The target is the urease accessory protein UreE from Pseudomonadota.

Target sequence: MDVITEIVGNINQFGDNTFQKDPVLLTSDQRTSPHMMISSEEGRNLRISLPRGEELDDGDILLIDAKVLVIVNAAPENLFIVQPNSSIDWAIAGFQLGNLHRPVRFTGDAMLTPVDPMVADILSKLDISYSQKKIPFSGRRVGAWGVHSHEH

Starting minibinder sequence: MRRSASEAVQEIMEKLEENLKMLERFMRQIRRRGRKMSPEERQESIQAFVRILLSDFLSMVREVRREERQ

Folding the sequences together gives this model.
Amino acid sequence: MDVITEIVGNINQFGDNTFQKDPVLLTSDQRTSPHMMISSEEGRNLRISLPRGEELDDGDILLIDAKVLVIVNAAPENLFIVQPNSSIDWAIAGFQLGNLHRPVRFTGDAMLTPVDPMVADILSKLDISYSQKKIPFSGRRVGAWGVHSHEH
Amino acid sequence: MRRSASEAVQEIMEKLEENLKMLERFMRQIRRRGRKMSPEERQESIQAFVRILLSDFLSMVREVRREERQ
């Protein structure tokens, strides 16, 4: 069984390529687990053993097996798509979601968070626009301090 | 919009550094896999990965040169 202790790279970095892809479909919760057993769609069994604090992202390359890339695919999940209409509402929504300890990811024009009744109640009371869709939970993660740090 | 020669060189160097780091991580993975690959399979995997890195690098170089001329 192959043990994955580091991520080789991310397929989204590459343009056209001729590698075959063997995806591993993972939910956002699974992608935060530093130690787990996973299976690819083609039946490769892998053990993930990443350093604490590292997460898997959509497109991460786990294993290169001849001409096949075993990659992470973010599984679709039921998400609220939160699109506040003003800067102050963005700030309020971000604060409230953080106060609920809900995972949040940011796209260019929205906050994404898993569907939850408490989130719905708060956003409705605050009259903040949101919708619901089943899509991959992707985008920039605040809890991981998504600002690049300088290297050593 | 023309990219300066200095900016083009910097982007090329950054891409090269990124690809070398990926190759380094790939080589570590190959060494750790123990008895899972024959020498022939190992060589094929290395060649395939190097080809993808080279292709990716050359595509970036061509795009940078195209933007420099505009």

Nothing was measured in a laboratory: every structure and every outcome was a computed prediction.

The first step, M22F in the binder's first helix, was predicted to destabilize the complex. Met22 had rested against the target's Gly9 and Phe14, and the new phenylalanine met the same partners. Nearby, however, the binder's Arg25 lost its hydrogen bond to the backbone of target Val8. The rigid ring may have fitted less easily than a flexible methionine. The starting sequence remained the working design.

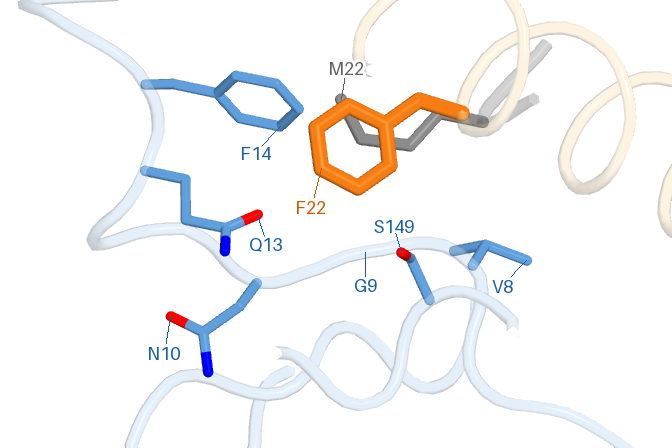
M22F near target Val8, Gly9 and Phe14, with the old side chain in gray, the new one in orange and the target's residues in blue. Here and below, any dashes link polar atoms that lie close in one sampled model; some don't hold up in repeat predictions, and the text doesn't count them.

K15Q, earlier in the same helix, gave a poorer predicted binder. Lys15 had only grazed the target's Gln13, and glutamine made no lasting contact, although the binder's Ser45 gained packing against target Ala66. These small changes did not explain the result, and Lys15 was kept.

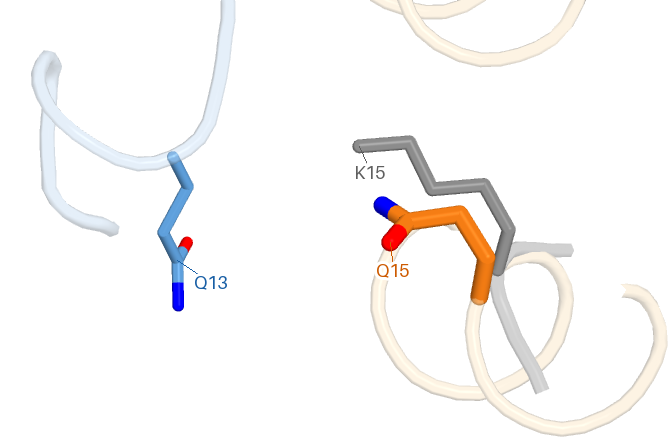
K15Q beside the target's Gln13.

R33W, toward the end of the first helix, was computed to be strongly unfavorable. Arg33 had lain against the target's Asp2 and Leu63, forming a salt bridge with Asp2 and a hydrogen bond to the backbone of target Ile64. With tryptophan, the binder could not be placed reliably. A bulky, neutral ring probably could not replace arginine's charge and flexible reach, and Arg33 stayed.

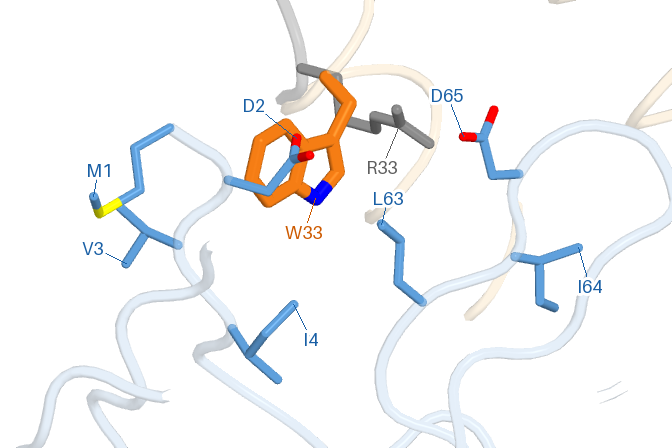
R33W laid onto the earlier design's pose, near target Asp2, Leu63, Ile64 and Asp65.

With E18Q, also in the first helix, predicted binding was essentially unchanged. Glu18 had no consistent partner on the target, and its neutral counterpart merely brushed target Gln13. A charge at this peripheral position apparently mattered little, and the mutation was not carried forward.

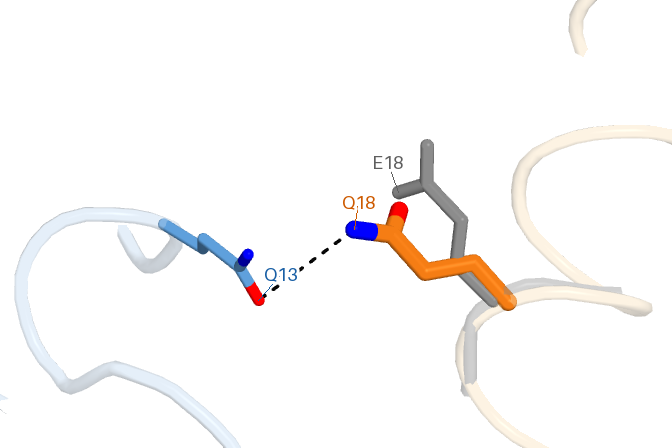
E18Q beside the target's Gln13.

The next step, K36R at the far end of the first helix, performed about as well as the working design in silico. Lys36 had lacked a steady contact, whereas arginine reached the target's Met1. The binder's Glu18 also gained a hydrogen bond to target Gln13. These additions at the edges of the interface brought no clear benefit, so lysine remained.

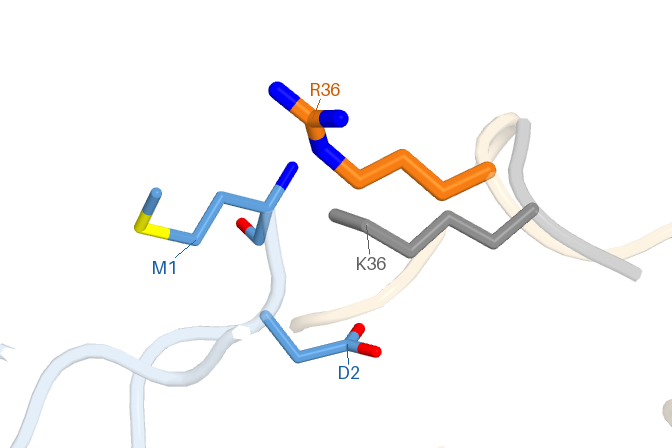
K36R near target Met1 and Asp2.

The R28H variant was predicted to bind more weakly. From the first helix, Arg28 had formed a salt bridge with Glu6 in a target loop. Histidine, shorter and mostly uncharged at neutral pH, scarcely reached that glutamate, and the binder's Arg32 lost its hydrogen bond to target Thr5. Loss of the charge pair was the likeliest cause, and the mutation was dropped.

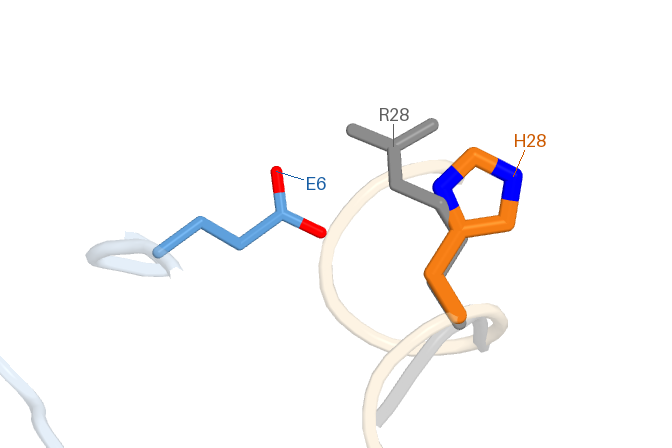
R28H opposite the target's Glu6.

N19P underperformed in silico. Neither asparagine nor proline held a contact with the target, but the hydrogen bond from binder Arg32 to target Thr5 disappeared. Proline lacks the backbone amide hydrogen that a helix uses, so placing it midway along the first helix may have disturbed the residues that did face the target. Asn19 was retained.

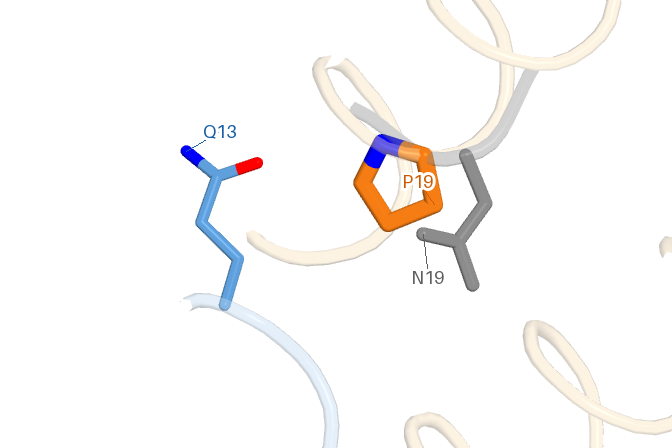
N19P with the target's Gln13.

In the second helix, S45W was predicted to destabilize the complex. Tryptophan preserved Ser45's hydrogen bond to the backbone of target Ala66 and spread across the target's Phe19, Ile64, Ala66, Lys67, Val68 and Leu69. The binder shifted, however: its Phe49 traded target Ile64 for target Phe14, while its Leu53 and Asp56 came away from Phe14. The large ring seemed to gain local packing at the expense of the overall fit, and it was not adopted.

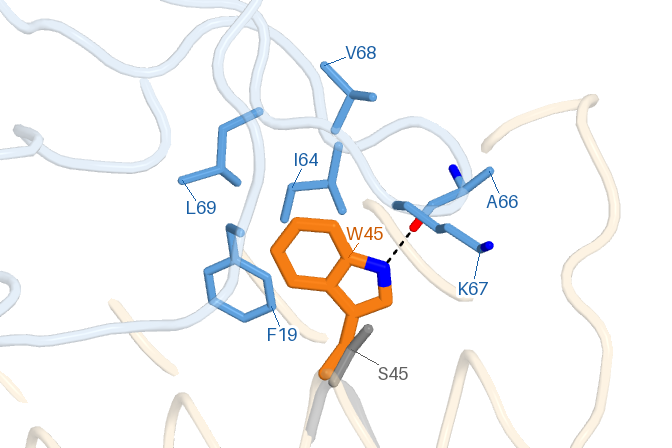
S45W with the old binder laid onto the new pose, among target Phe19, Ile64 and Ala66 through Leu69.

Q29P gave a much poorer predicted binder. Gln29, in the first helix, had hydrogen-bonded to the backbone of Leu62 and Ile64 in a target strand while leaning on the intervening Leu63. A glutamine amide can both donate and accept hydrogen bonds, which suits exposed strand backbone. The proline variant had no dependable modelled position on the target, plausibly because it both removed that amide and strained the helix. Gln29 stayed.

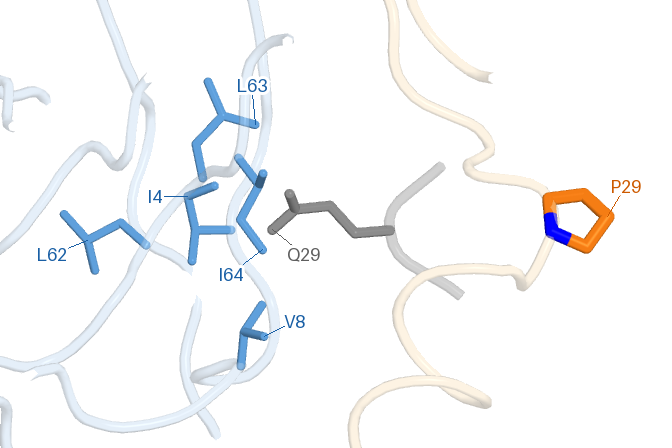
Q29P laid onto the earlier design's pose, beside target Leu62, Leu63 and Ile64.

L53K, in the second helix, was computed to be unfavorable. Leucine's packing against target Phe14 gave way to a lysine hydrogen bond with the backbone of target Gln13, and the binder's Asp56 also lost touch with Phe14. Binder residues Met22, Glu44 and Ser45 gained contacts with target Val8, Lys67 and Ala66, respectively. These apparently did not repay the loss of nonpolar cover on the aromatic ring, and Leu53 was kept.

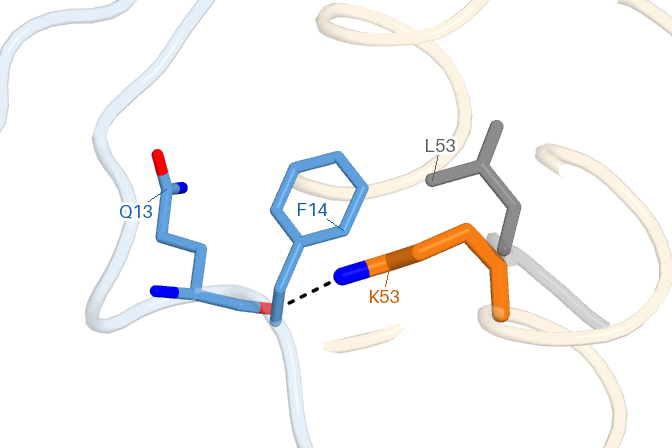
L53K beside target Gln13 and Phe14.

The following step, R28N in the first helix, underperformed the working design in silico and was set aside. Like histidine, the short, neutral asparagine made only glancing contact with target Glu6, where arginine had formed a salt bridge. Together, the two replacements suggested that this position needed positive charge on a long side chain.

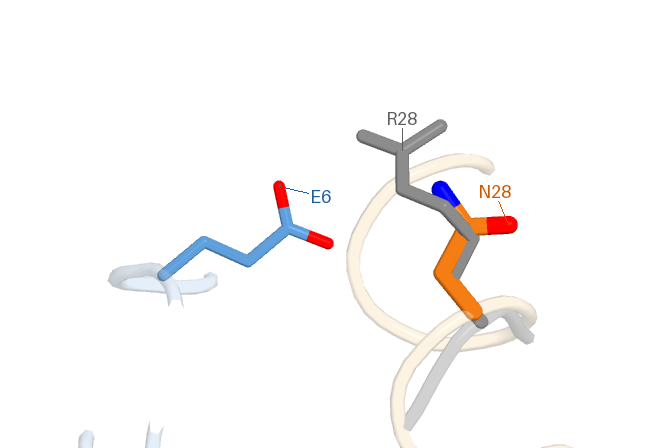
R28N opposite the target's Glu6.

One helical turn along, R32K made no appreciable difference to predicted binding. Lysine preserved the hydrogen bond to target Thr5 but not the salt bridge with target Glu6. That bridge therefore seemed more dispensable than the one from binder Arg28 to the same glutamate. The working design kept Arg32.

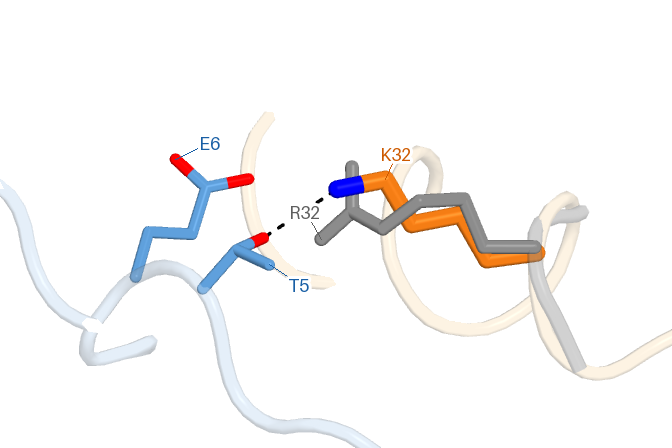
R32K near target Thr5 and Glu6.

The R25M variant was predicted to bind more weakly. Arg25, in the first helix, had lain along the target's Glu6 and Val8 and hydrogen-bonded to the backbone of target Ile7 and Val8. Methionine reproduced the packing, and binder Arg28 gained some against Glu6, but the hydrogen bonds were gone. This pointed to arginine's polar tip as the valuable feature, and Arg25 remained.

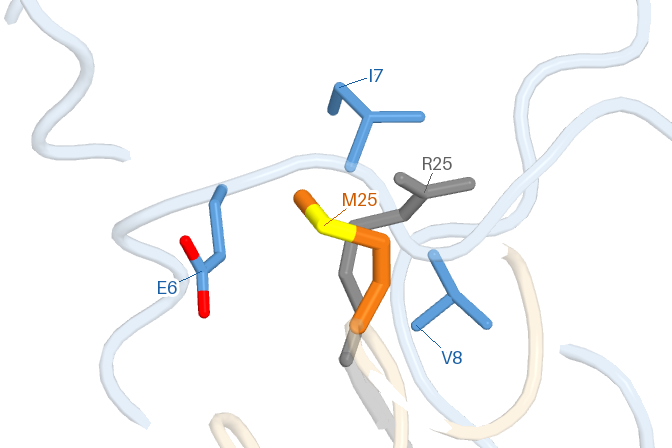
R25M alongside target Glu6, Ile7 and Val8.

I52A, in the second helix, was predicted to stabilize the complex. Ile52 had sat against the target's Phe14 and Phe19. Alanine touched target Phe14 and Asn17, and its backbone formed a hydrogen bond with the backbone of target Gly15. The binder's Met22, Glu41 and Phe49 gained packing with target Val8, Ala66 and Phe14, respectively, although binder Arg32 lost its bond to target Thr5. The smaller side chain probably let the helix settle closer to the target loop. This variant became the working design.

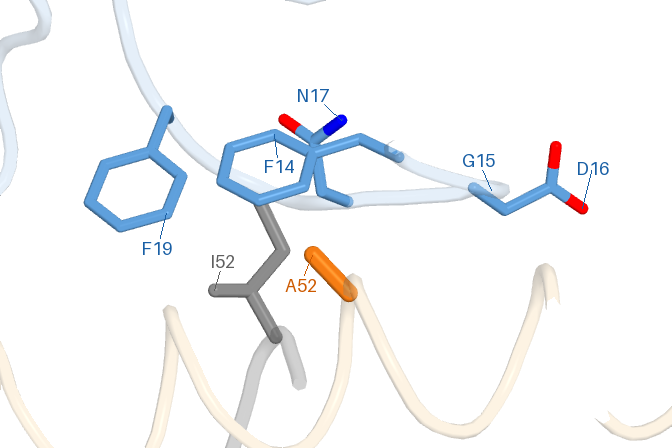
I52A beside target Phe14, Gly15, Asn17 and Phe19.

In the next step, D56G outperformed the working design in silico. Asp56, a turn farther along the second helix, had pressed against the target's Gln13 and Phe14, whereas glycine only skimmed those residues and target Gly15. The contacts alone did not explain the gain. Removing the carboxylate may have relieved crowding or the cost of shielding a charge from water. D56G was carried forward together with I52A.

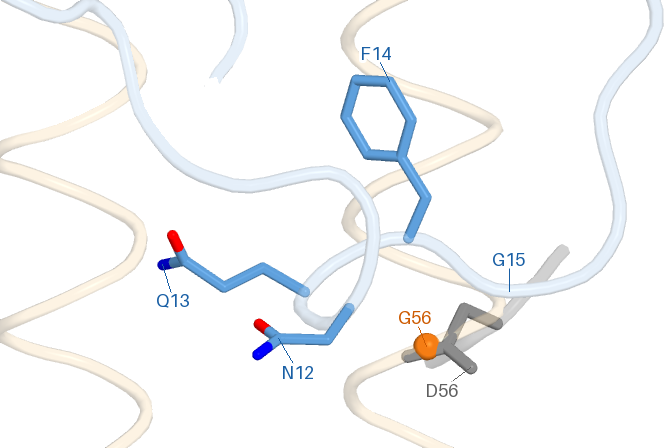
D56G near target Gln13, Phe14 and Gly15.

E44D, also in the second helix, was computed to be roughly neutral. Glutamate and aspartate each made only marginal contact with target Lys67, although the binder's Ala48 gained packing against that lysine. The length of this acidic side chain seemed unimportant, and Glu44 was retained.

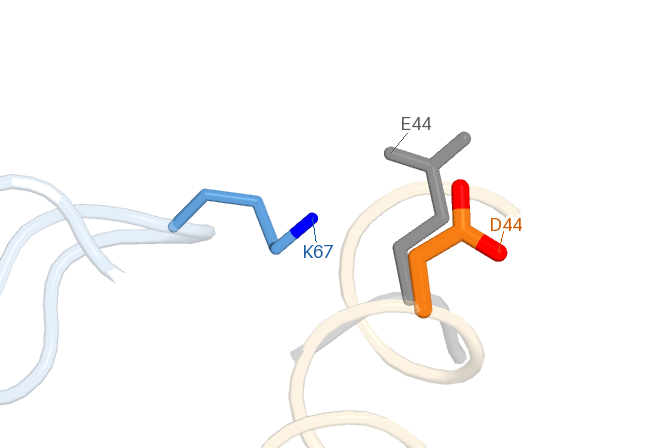
E44D beside the target's Lys67.

A52L was predicted to destabilize the complex greatly. Leucine kept alanine's contacts with target Phe14 and Asn17 and added Phe19, but the backbone hydrogen bond with target Gly15 vanished. The binder's Met22 and Ser45 lost packing with target Val8 and Ala66, respectively, though binder Glu44 picked up Ala66. A salt bridge that binder Lys36 had by then formed with target Asp2 also broke. As with isoleucine, bulk here probably held the second helix away from the loop, and Ala52 stayed.

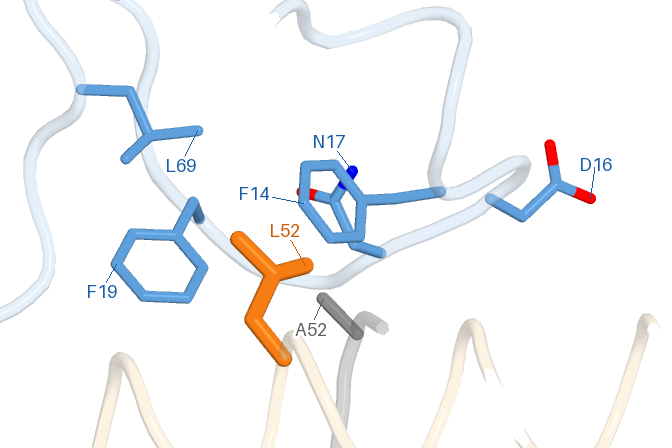
A52L among target Phe14, Asn17 and Phe19.

The best design overall carried I52A and D56G and was a far better predicted binder than the starting sequence, with a confidently modelled interface.

Final sequence: MRRSASEAVQEIMEKLEENLKMLERFMRQIRRRGRKMSPEERQESIQAFVRALLSGFLSMVREVRREERQ

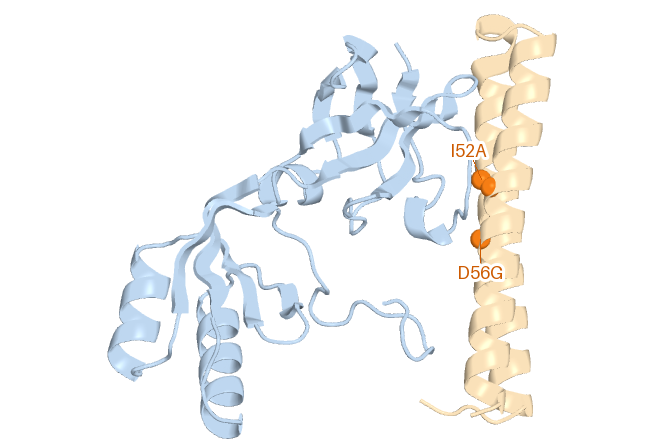
The whole final complex, with the target in pale blue, the binder in pale orange and the changes I52A and D56G as orange spheres.

Along the binder's first helix, the predictions favored long polar side chains matched to the target's acidic residues and exposed backbone. Binder Arg25 bonded to the backbone of target Ile7 and Val8, and binder Gln29 to that of target Leu62 and Ile64. Binder Arg28 paired with target Glu6, and binder Arg33 with target Asp2 and Asp65. Methionine was preferred to phenylalanine at binder position 22, while positions 18, 32 and 36 tolerated conservative changes, as did 44 in the second helix.

Along that second helix, the predictions favored nonpolar cover for target Phe14, combined with small residues facing the surrounding loop: leucine at binder position 53, alanine at 52 and glycine at 56. The binder's Phe26, Ala48 and Phe49 supplied further packing but were never varied, and its small Ser45 suited the site beside target Ala66. The changes to avoid were proline within the first helix, neutral replacements for binder Arg25, Arg28 or Arg33, lysine at 53, bulky side chains at 45 or 52 and, for unclear reasons, glutamine at 15. Against this target, a close modelled fit appeared to matter more than the extra surface offered by a larger side chain.